The surface we are looking at belongs to a bacterial ester cyclase. The antibody Fv covers a broad stretch of it, from an arginine-bearing helix near the N-terminus, across exposed strands and their neighbouring loops, to the helix at the C-terminus.

Here is the target: MAQADLLTIYRDYLRCLNARRWDELSRFVSDEVVHNGVRLRLSGYRAMLESDTDATPDLQFVPEILIADDRVVSCRLFFRCTPQRAFLGFEPTGGQVSFAEHAFYRFEDGRIAEVWSVIDKEAVREQISDQR

And here is the starting Fv: VH: QVQLVQSGAEVKKPGASVKVSCKASGYKFTRHDMNWVRQATGQGLEWMGWMNAHNGKTGYAQKFQGRVTMTRNTSISTAYMELSSLRSEDTAVYYCARGLAYDKKKKEISTAVWGQGTTVTVSS VL: QSVLTQPPSVSAAPGQKVTISCSGSSSDIDLLKFYWYQQLPGTAPKLLIYSDKNRPSGIPDRFSGSKSGTSATLGITGLQTGDEADYYCGTNDPSRFPGLVFGGGTKLTVL

Predicted starting complex, target first:
Amino acid sequence: MAQADLLTIYRDYLRCLNARRWDELSRFVSDEVVHNGVRLRLSGYRAMLESDTDATPDLQFVPEILIADDRVVSCRLFFRCTPQRAFLGFEPTGGQVSFAEHAFYRFEDGRIAEVWSVIDKEAVREQISDQR
Amino acid sequence: QVQLVQSGAEVKKPGASVKVSCKASGYKFTRHDMNWVRQATGQGLEWMGWMNAHNGKTGYAQKFQGRVTMTRNTSISTAYMELSSLRSEDTAVYYCARGLAYDKKKKEISTAVWGQGTTVTVSS
Amino acid sequence: QSVLTQPPSVSAAPGQKVTISCSGSSSDIDLLKFYWYQQLPGTAPKLLIYSDKNRPSGIPDRFSGSKSGTSATLGITGLQTGDEADYYCGTNDPSRFPGLVFGGGTKLTVL
């Protein structure tokens, strides 16, 4: 699959997430998806995303850096949102938090098959602590 | 009660600078970005920039890059917007605005809060 | 630079429904969430809708928002004369996130 094709697919995936079109997620994510070494299946992957976005309804997946080859998309996503429930293991203050996520997505047949993701939880912890 | 109170109207000559203040009360100032938006008479809203009240980081609209500086003094819960090299086209009402917050007591999203506006008139 | 286009005006009678459209010029706008603001004459703007469809506290459910692709729509039902105002859509600019871009505004007249 050509590099430009994967970047287009990945941007469509982010549009799907930002619109909360969970019923369409199967267009982008394999039923056999593995996330950070855990086989979630599509249903588990969807549940993870629903939980995070329910905790912070104003969350938007915004790419700052996108790079791809013919099999993998890598990204830096940036977030600025207002958590309403426990989020990333932290109780909300009512204020905003910002943080980055860095991830690699391995694609098979035009769908996400494996994800390696790291979220900057220390940035969230520092902001929450200062807001108390 | 959350409130943003801005400094008073300003009349300036072309080439001068103006610094508008925005004092926040009723919430912890460092929890939220402050945005600055302007509106010329009979015109639409124009976003100028955001400022992170916690760390002072800013992002400016390209149109104002190089002419605008947004700062804060956290000890008095006050944000500032300074616009330099003023022109007649900068005549407008300038607003500070805080975005959404979560009200833990009411368990609901509080609306955004806007200051009352500061009229800046640039004339010779 | 992203541009949000709104009709300059709309009108409807009291008790009726009106919609106000907001069209984005860039595919990146399809990625982002929309906001709607009401500005009554002589006042600061007031947020009606965030994240495409959500109402902050105090906004009645006769105000609704939706998004399709790069376009957003504000719906107002049960129109009242007090709804006569300017309405602005807004979205984030991805190149300056969380920075904002506003539409040109729509004047609502309640006849």
């Amino acid at each position: 699959m050509a590099q430009a094709d994967l970047l287009t697919i990945y941007r469509d995936y982010l549009r799907c997430l930002n619109a909360r079109r969970w019923d369409e997620l199967s267009r982008f994510v394999s039923d056999e998806v593995v996330h950070n070494g855990v086989r979630l299946r599509l249903s588990g992957y969807r549940a993870m995303l629903e939980s995070d976005t329910d905790a912070t309804p104003d969350l938007q997946f915004v790419p700052e850096i996108l790079i791809a080859d013919d099999r993998v998309v890598s990204c830096r996503l940036f977030f600025r949102c207002t958590p309403q429930r426990a989020f990333l293991g932290f109780e909300p203050t009512g204020g905003q938090v910002s943080f980055a996520e860095h991830a690699f997505y391995r694609f098979e047949d035009g769908r996400i098959a494996e994800v390696w993701s790291v979220i900057d939880k220390e940035a969230v912890r520092e902001q929450i602590s200062d807001q108390r | 009660q959350v409130q943003l109170v801005q400094s008073g109207a300003e009349v300036k000559k072309p080439g001068a600078s103006v610094k508008v203040s925005c004092k926040a009360s009723g919430y912890k100032f460092t929890r939220h970005d402050m945005n600055w938006v302007r509106q010329a008479t009979g015109q639409g809203l124009e976003w100028m920039g955001w400022m992170n009240a916690h760390n002072g980081k800013t992002g400016y609209a390209q149109k104002f890059q190089g002419r605008v500086t947004m700062t804060r003094n956290t000890s008095i819960s006050t944000a500032y917007m300074e616009l330099s090299s003023l022109r007649s086209e900068d005549t407008a009402v300038y607003y500070c605005a805080r975005g959404l917050a979560y009200d833990k007591k009411k368990k609901e999203i509080s609306t955004a809060v806007w200051g009352q506006g500061t009229t800046v008139t640039v004339s010779s | 630079q992203s541009v949000l286009t709104q009709p300059p005006s709309v009108s409807a009678a009291p008790g009726q429904k009106v919609t106000i459209s907001c069209s984005g010029s860039s595919s990146d706008i399809d990625l982002l969430k929309f906001y709607w603001y009401q500005q009554l004459p002589g006042t600061a703007p007031k947020l009606l809708i965030y994240s495409d469809k959500n109402r902050p506290s105090g906004i009645p459910d006769r105000f609704s928002g939706s998004k399709s692709g790069t376009s957003a729509t504000l719906g107002i039902t049960g129109l009242q004369t007090g709804d006569e105002a300017d309405y602005y859509c807004g979205t984030n600019d991805p190149s300056r996130f969380p920075g904002l871009v506003f539409g040109g505004g729509t004047k609502l007249t309640v006849l």

Residues are numbered sequentially along each chain, without an antibody numbering scheme. Every structure and effect we discuss comes from a computational prediction, and none has been confirmed by experiment.

At the start, the heavy chain lies over the target's loop from Pro92 to Gln96 and reaches its Arg80, Asp130 and Gln131. The light chain meets target Arg11 and Arg15, the stretch from Asp58 to Pro63, and the strand around Phe78. Each variant is built on the best design so far, which we call the parent, and compared with it.

We begin with heavy-chain Ile109→His in CDR-H3, where the isoleucine only grazes target Gln84. Predicted affinity decreases sharply. The model can no longer place the antibody with confidence, so we have no new contacts to read. Such a faint contact hardly explains the loss, though a nonpolar side chain here may help hold the loop in shape.

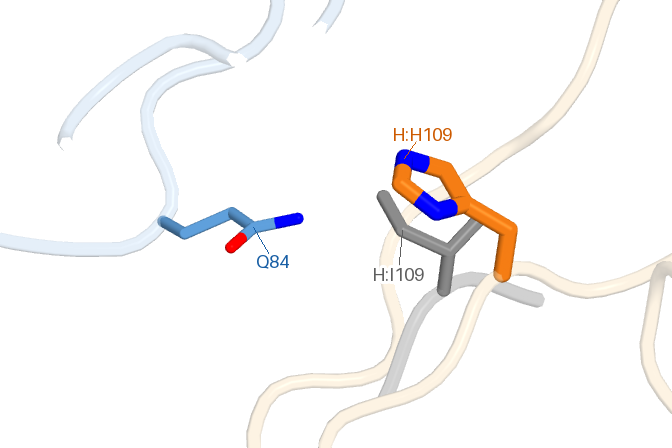
Heavy-chain Ile109→His beside target Gln84, with the old side chain in gray, the new one in orange and the target in blue. Here and below, any dashes link polar atoms that lie close in one sampled model; the description keeps to bonds found in a majority of the models.

In the same loop, take heavy-chain Tyr102→His. The tyrosine rests against target Gln84 and Gly94, and its backbone hydrogen-bonds to that of Gly94. By the model, this variant is far less likely to bind. No reliable arrangement of the complex emerges. Histidine's ring is smaller and more polar, and may cover this patch poorly.

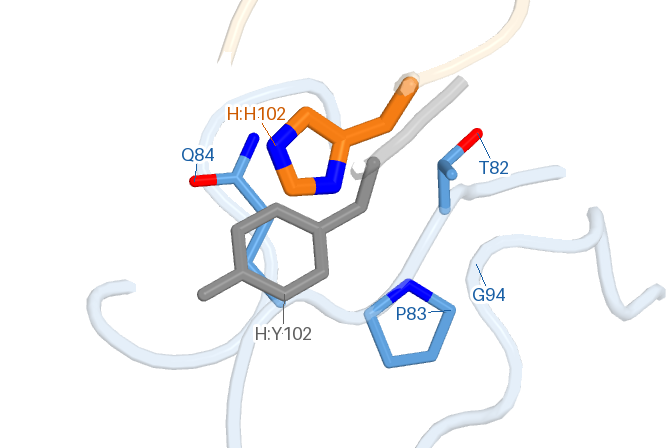
Heavy-chain Tyr102→His with target Thr82, Pro83, Gln84 and Gly94.

Now consider heavy-chain Tyr102→Phe, which replaces that same ring on target Gln84 and Gly94. Predicted affinity increases, and this variant becomes the parent. Phenylalanine keeps the packing and the backbone hydrogen bond, while heavy-chain Thr30 gains a hydrogen bond to target Asp130. Taken with the histidine result, this suggests that the site favors a six-membered, hydrophobic ring and has no need of the hydroxyl.

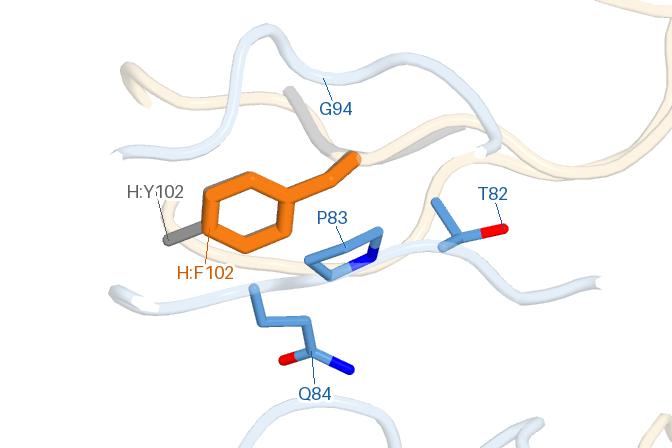
Heavy-chain Tyr102→Phe with target Thr82, Pro83, Gln84 and Gly94.

The next variant combines heavy-chain His32→Asn + heavy-chain Ala101→Gly + light-chain Phe97→Asn. On the target, the histidine lies against Gly95, the alanine brushes Thr82 and Gly94, and the phenylalanine covers Gln60, Val62, Phe78, Phe79 and Arg80. Together, the changes are predicted to destabilize the complex severely.

The antibody shifts. Heavy-chain Asn32 just reaches target Gln96, the glycine keeps the alanine's faint contacts, and light-chain Asn97 finds no lasting partner. Taking a ring off a largely hydrophobic patch is a plausible cause, but we cannot separate it from the other changes.

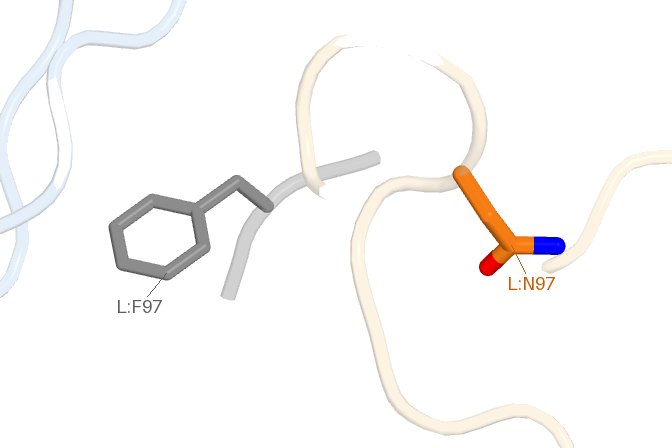
Light-chain Phe97→Asn, with the parent superimposed on the variant's pose.

Over in CDR-L1, we have light-chain Asp30→Gln. The aspartate sits against target Arg15 and forms a salt bridge with it. The result is a large decrease in predicted affinity. Glutamine makes only a glancing contact with target Ala19, the antibody moves, and nearby light-chain backbone hydrogen bonds to target Asn18 and Gln60 disappear. The charge pair probably anchors this loop in a way a neutral amide cannot.

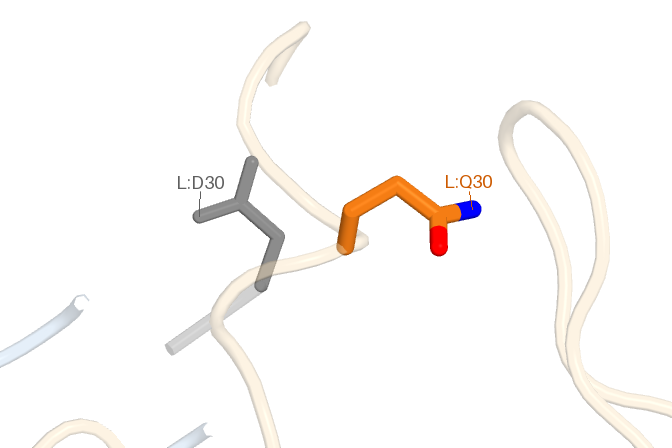
Light-chain Asp30→Gln, with the parent overlaid on the variant's pose.

Light-chain Pro98→Lys takes us to CDR-L3, where the proline leans on target Arg80. This variant is much less likely to bind, by the model. The lysine hardly meets that arginine, and some heavy-chain contacts with target Asp130, Gln131 and Arg132 are lost. In this parent, giving up proline's rigidity or bringing a positive charge near an arginine may be costly, though either cost could depend on how the loop sits.

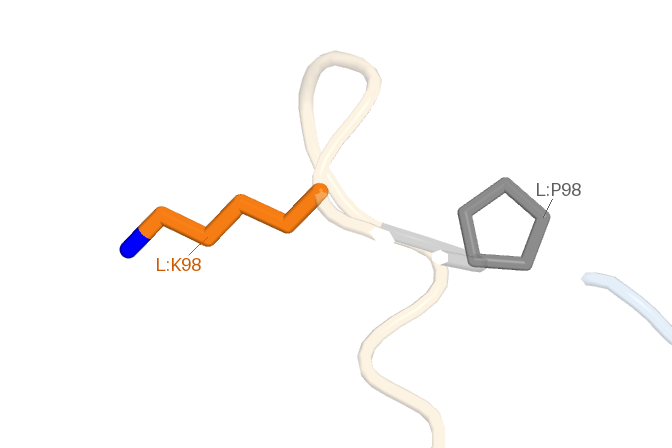
Light-chain Pro98→Lys, with the parent aligned to the variant's pose.

What about heavy-chain Met34→Ile, at a CDR-H1 position that makes no consistent contact with the target? Predicted affinity is essentially unchanged, and we keep the parent. Isoleucine also stays out of the interface, although heavy-chain Arg31 loses its hydrogen bond to the backbone of target Thr93. One hydrophobic residue seems able to stand in for the other.

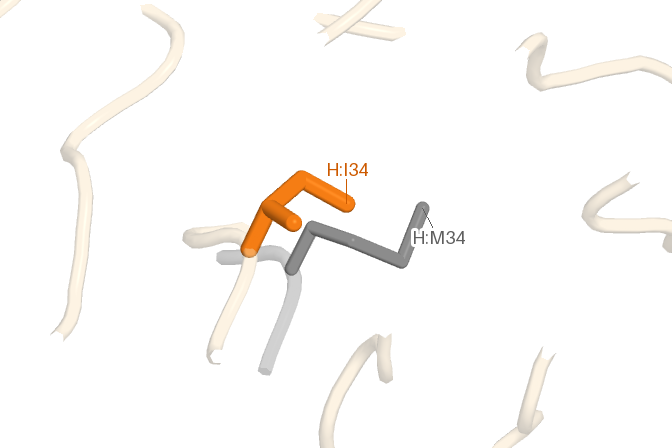
Heavy-chain Met34→Ile, with no target residue near enough to show.

Light-chain Ser51→Phe changes a CDR-L2 residue that lightly touches target Pro57 and Asp58. It is predicted to destabilize the complex strongly. The ring does settle against both residues, but neighbouring light-chain Tyr50 loses its contact with target Asp58. The added bulk may displace existing packing, so a new contact need not be a net gain.

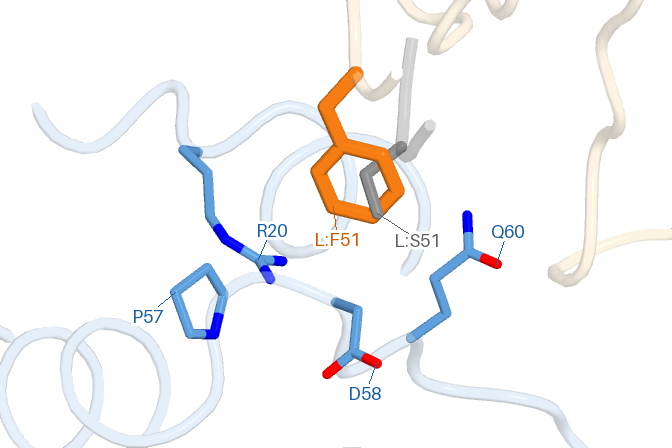
Light-chain Ser51→Phe among target Arg20, Pro57, Asp58 and Gln60.

Here is another combination, heavy-chain Met34→Ile + heavy-chain Ala101→Gly + light-chain Asp52→Asn. Only the alanine reaches the target, skimming Thr82 and Gly94. Predicted affinity decreases steeply.

The glycine skims the same residues, and the other new side chains stay clear. Elsewhere, heavy-chain Thr30 loses its bond to target Asp130, heavy-chain His32 leaves target Gly95, and light-chain Asp30 packs less closely against target Arg15. Glycine may loosen CDR-H3, and both combinations containing it fare badly, but neither isolates it.

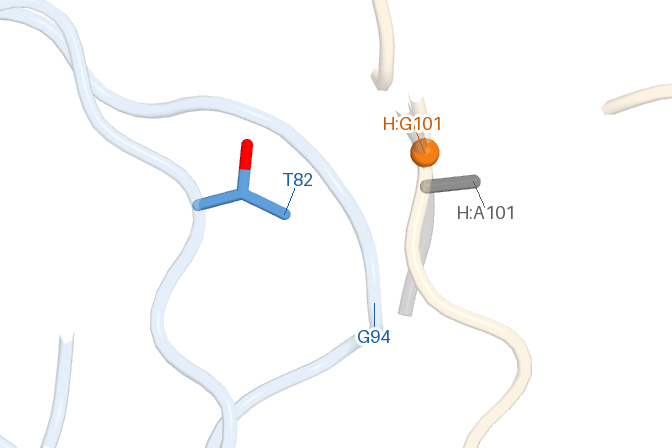
Heavy-chain Ala101→Gly beside target Thr82 and Gly94.

With light-chain Asn54→Leu we are at the rim, where the CDR-L2 asparagine just brushes target Pro57. The model finds this variant more likely to bind, and it becomes the parent, with heavy-chain Phe102 retained. Leucine touches the proline just as lightly, so the contacts do not explain the gain. A nonpolar neighbour may simply suit the proline ring better.

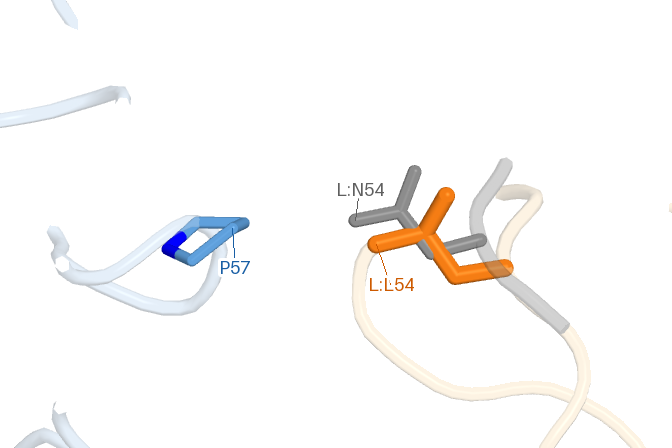
Light-chain Asn54→Leu beside target Pro57.

We return to CDR-L3 for light-chain Phe97→Met. In this parent the ring lies across target Val62, Phe78, Phe79 and Arg80. The change is predicted to destabilize the complex. Methionine makes no persistent contact, while heavy-chain Trp50 comes to rest on target Arg80. Hydrophobic character alone is apparently not enough, perhaps because a flexible chain cannot reproduce the ring's flat face.

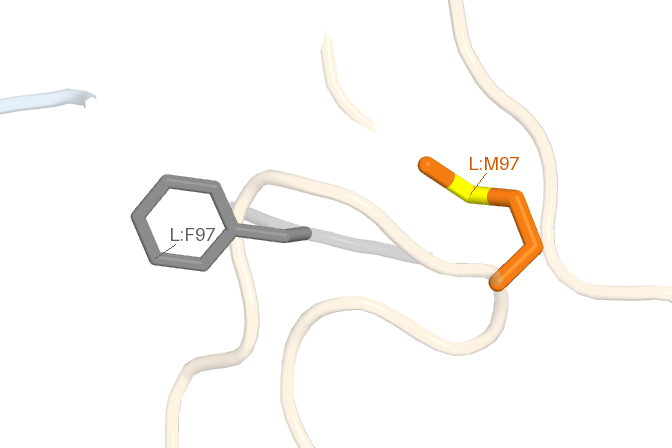
Light-chain Phe97→Met, with the parent superimposed on the variant's pose.

Now take heavy-chain Met34→Ile + heavy-chain Ile109→Met + light-chain Pro98→Lys. In the parent, the methionine is away from the interface, the isoleucine sits against target Gln84, and the proline against target Arg80. The combination is predicted to stabilize the complex, and all three changes pass into the new parent.

Heavy-chain Met109 spreads over target Pro57, Thr82 and Gln84, while neither of the other new residues holds a target contact. Heavy-chain Asp33 gains a hydrogen bond to target Gln96, and heavy-chain Lys104 one to the backbone of target Pro92. Light-chain Phe97, meanwhile, leaves target Val62.

Methionine's longer reach is an attractive explanation, but that change is not tested alone. Notice too that the same lysine is very costly by itself in an earlier parent. Its effect evidently depends on the rest of the design.

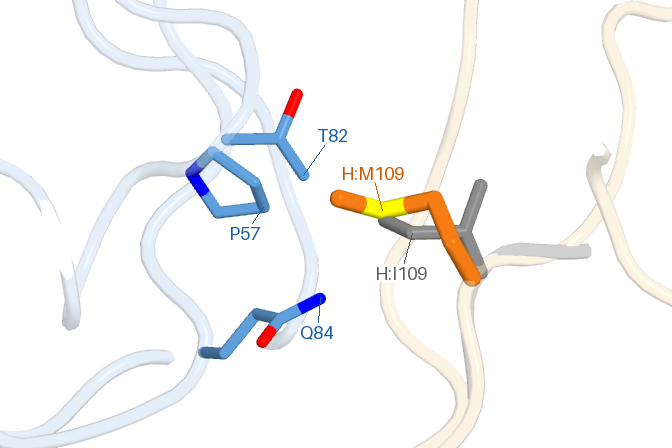
Heavy-chain Ile109→Met with target Pro57, Thr82 and Gln84.

Within the heavy chain, we next have His32→Phe + His54→Tyr + Met109→Lys. His32 contacts target Gly95. His54 lies along target Glu126, Gln127 and Asp130, hydrogen-bonding to the aspartate, and Met109 covers target Pro57, Thr82 and Gln84. By the model, binding becomes far less likely. The complex is too uncertain for us to read its contacts. The larger rings may crowd their sites, or lysine's charge may be unwelcome where methionine packs, and we cannot tell which.

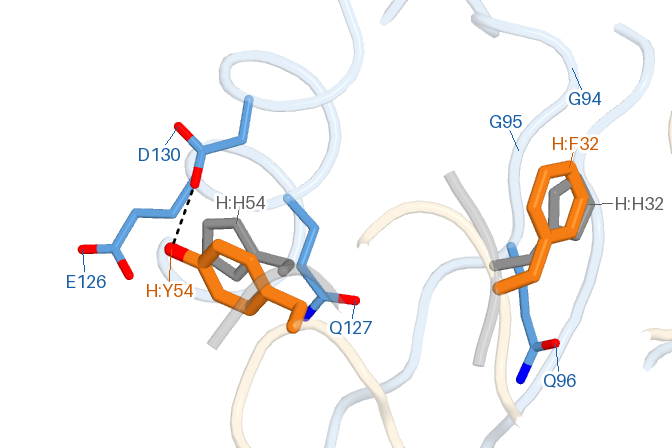
Heavy-chain His54→Tyr + His32→Phe with target Gly94, Gly95, Gln96, Glu126, Gln127 and Asp130.

Consider heavy-chain Arg31→Gln in CDR-H1. The arginine rests on target Thr93, Gly95 and Gln131, hydrogen-bonds to the backbone of Gln131, and pairs backbone to backbone with Gln96. Predicted affinity stays about the same, so the parent stands. Glutamine keeps everything except the packing on target Thr93, which suggests that hydrogen bonding matters more here than positive charge.

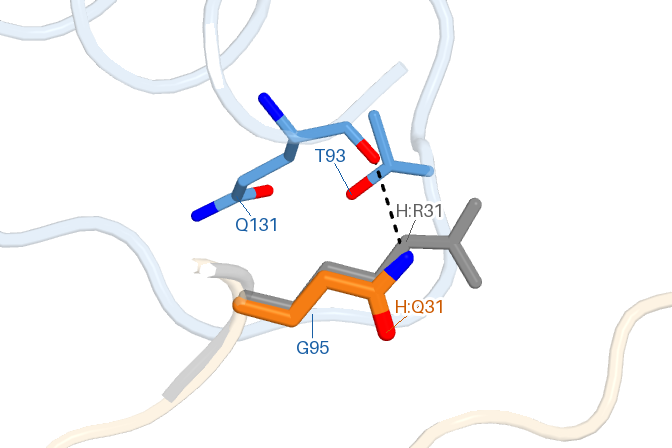
Heavy-chain Arg31→Gln with target Thr93, Gly95 and Gln131.

The best design overall therefore carries heavy-chain Met34→Ile + Tyr102→Phe + Ile109→Met and light-chain Asn54→Leu + Pro98→Lys. Its predicted affinity is far higher than that of the starting Fv, and its interface is modelled with confidence.

Here is its sequence: VH: QVQLVQSGAEVKKPGASVKVSCKASGYKFTRHDINWVRQATGQGLEWMGWMNAHNGKTGYAQKFQGRVTMTRNTSISTAYMELSSLRSEDTAVYYCARGLAFDKKKKEMSTAVWGQGTTVTVSS VL: QSVLTQPPSVSAAPGQKVTISCSGSSSDIDLLKFYWYQQLPGTAPKLLIYSDKLRPSGIPDRFSGSKSGTSATLGITGLQTGDEADYYCGTNDPSRFKGLVFGGGTKLTVL

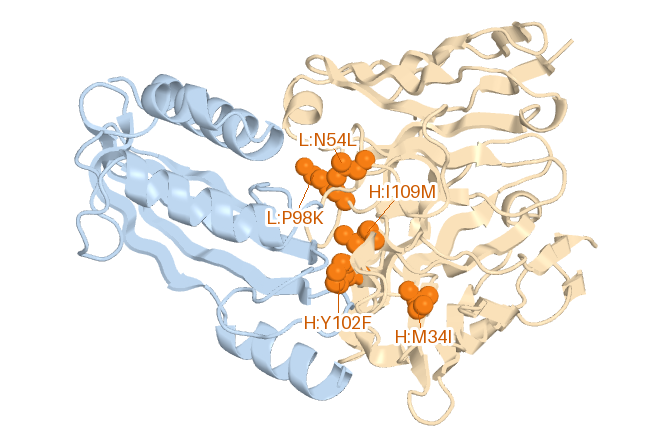
The whole final complex, with the target in pale blue, the antibody in pale orange and the side chains that differ from the start as orange spheres.

So what does this target want from a binder? On the heavy chain, the predictions favor phenylalanine at position 102, against target Gln84 and Gly94. They also favor a nonpolar side chain at 109, where the best design's methionine reaches target Pro57 and Thr82 as well. Position 31 accepts arginine or glutamine. That design also pairs heavy-chain Asp33 with target Arg80 and heavy-chain His54 with target Asp130, though neither is tested alone.

On the light chain, the predictions favor an acid at position 30 facing target Arg15, a small residue at 51 and leucine at 54. They also favor CDR-L3 covering the target patch of Val62, Phe78, Phe79 and Arg80. Light-chain Phe97 does that job in the earlier parents, where methionine cannot replace it. In the best design light-chain Pro94 lies there instead, which suggests that the loop can sit in more than one way.

What the predictions disfavor is histidine at heavy-chain 102 or 109, neutralizing light-chain Asp30, a bulky ring at light-chain 51, and lysine at light-chain 98 as a lone change. Glycine at heavy-chain 101 and lysine at heavy-chain 109 also call for caution, although the evidence against them comes only from combinations.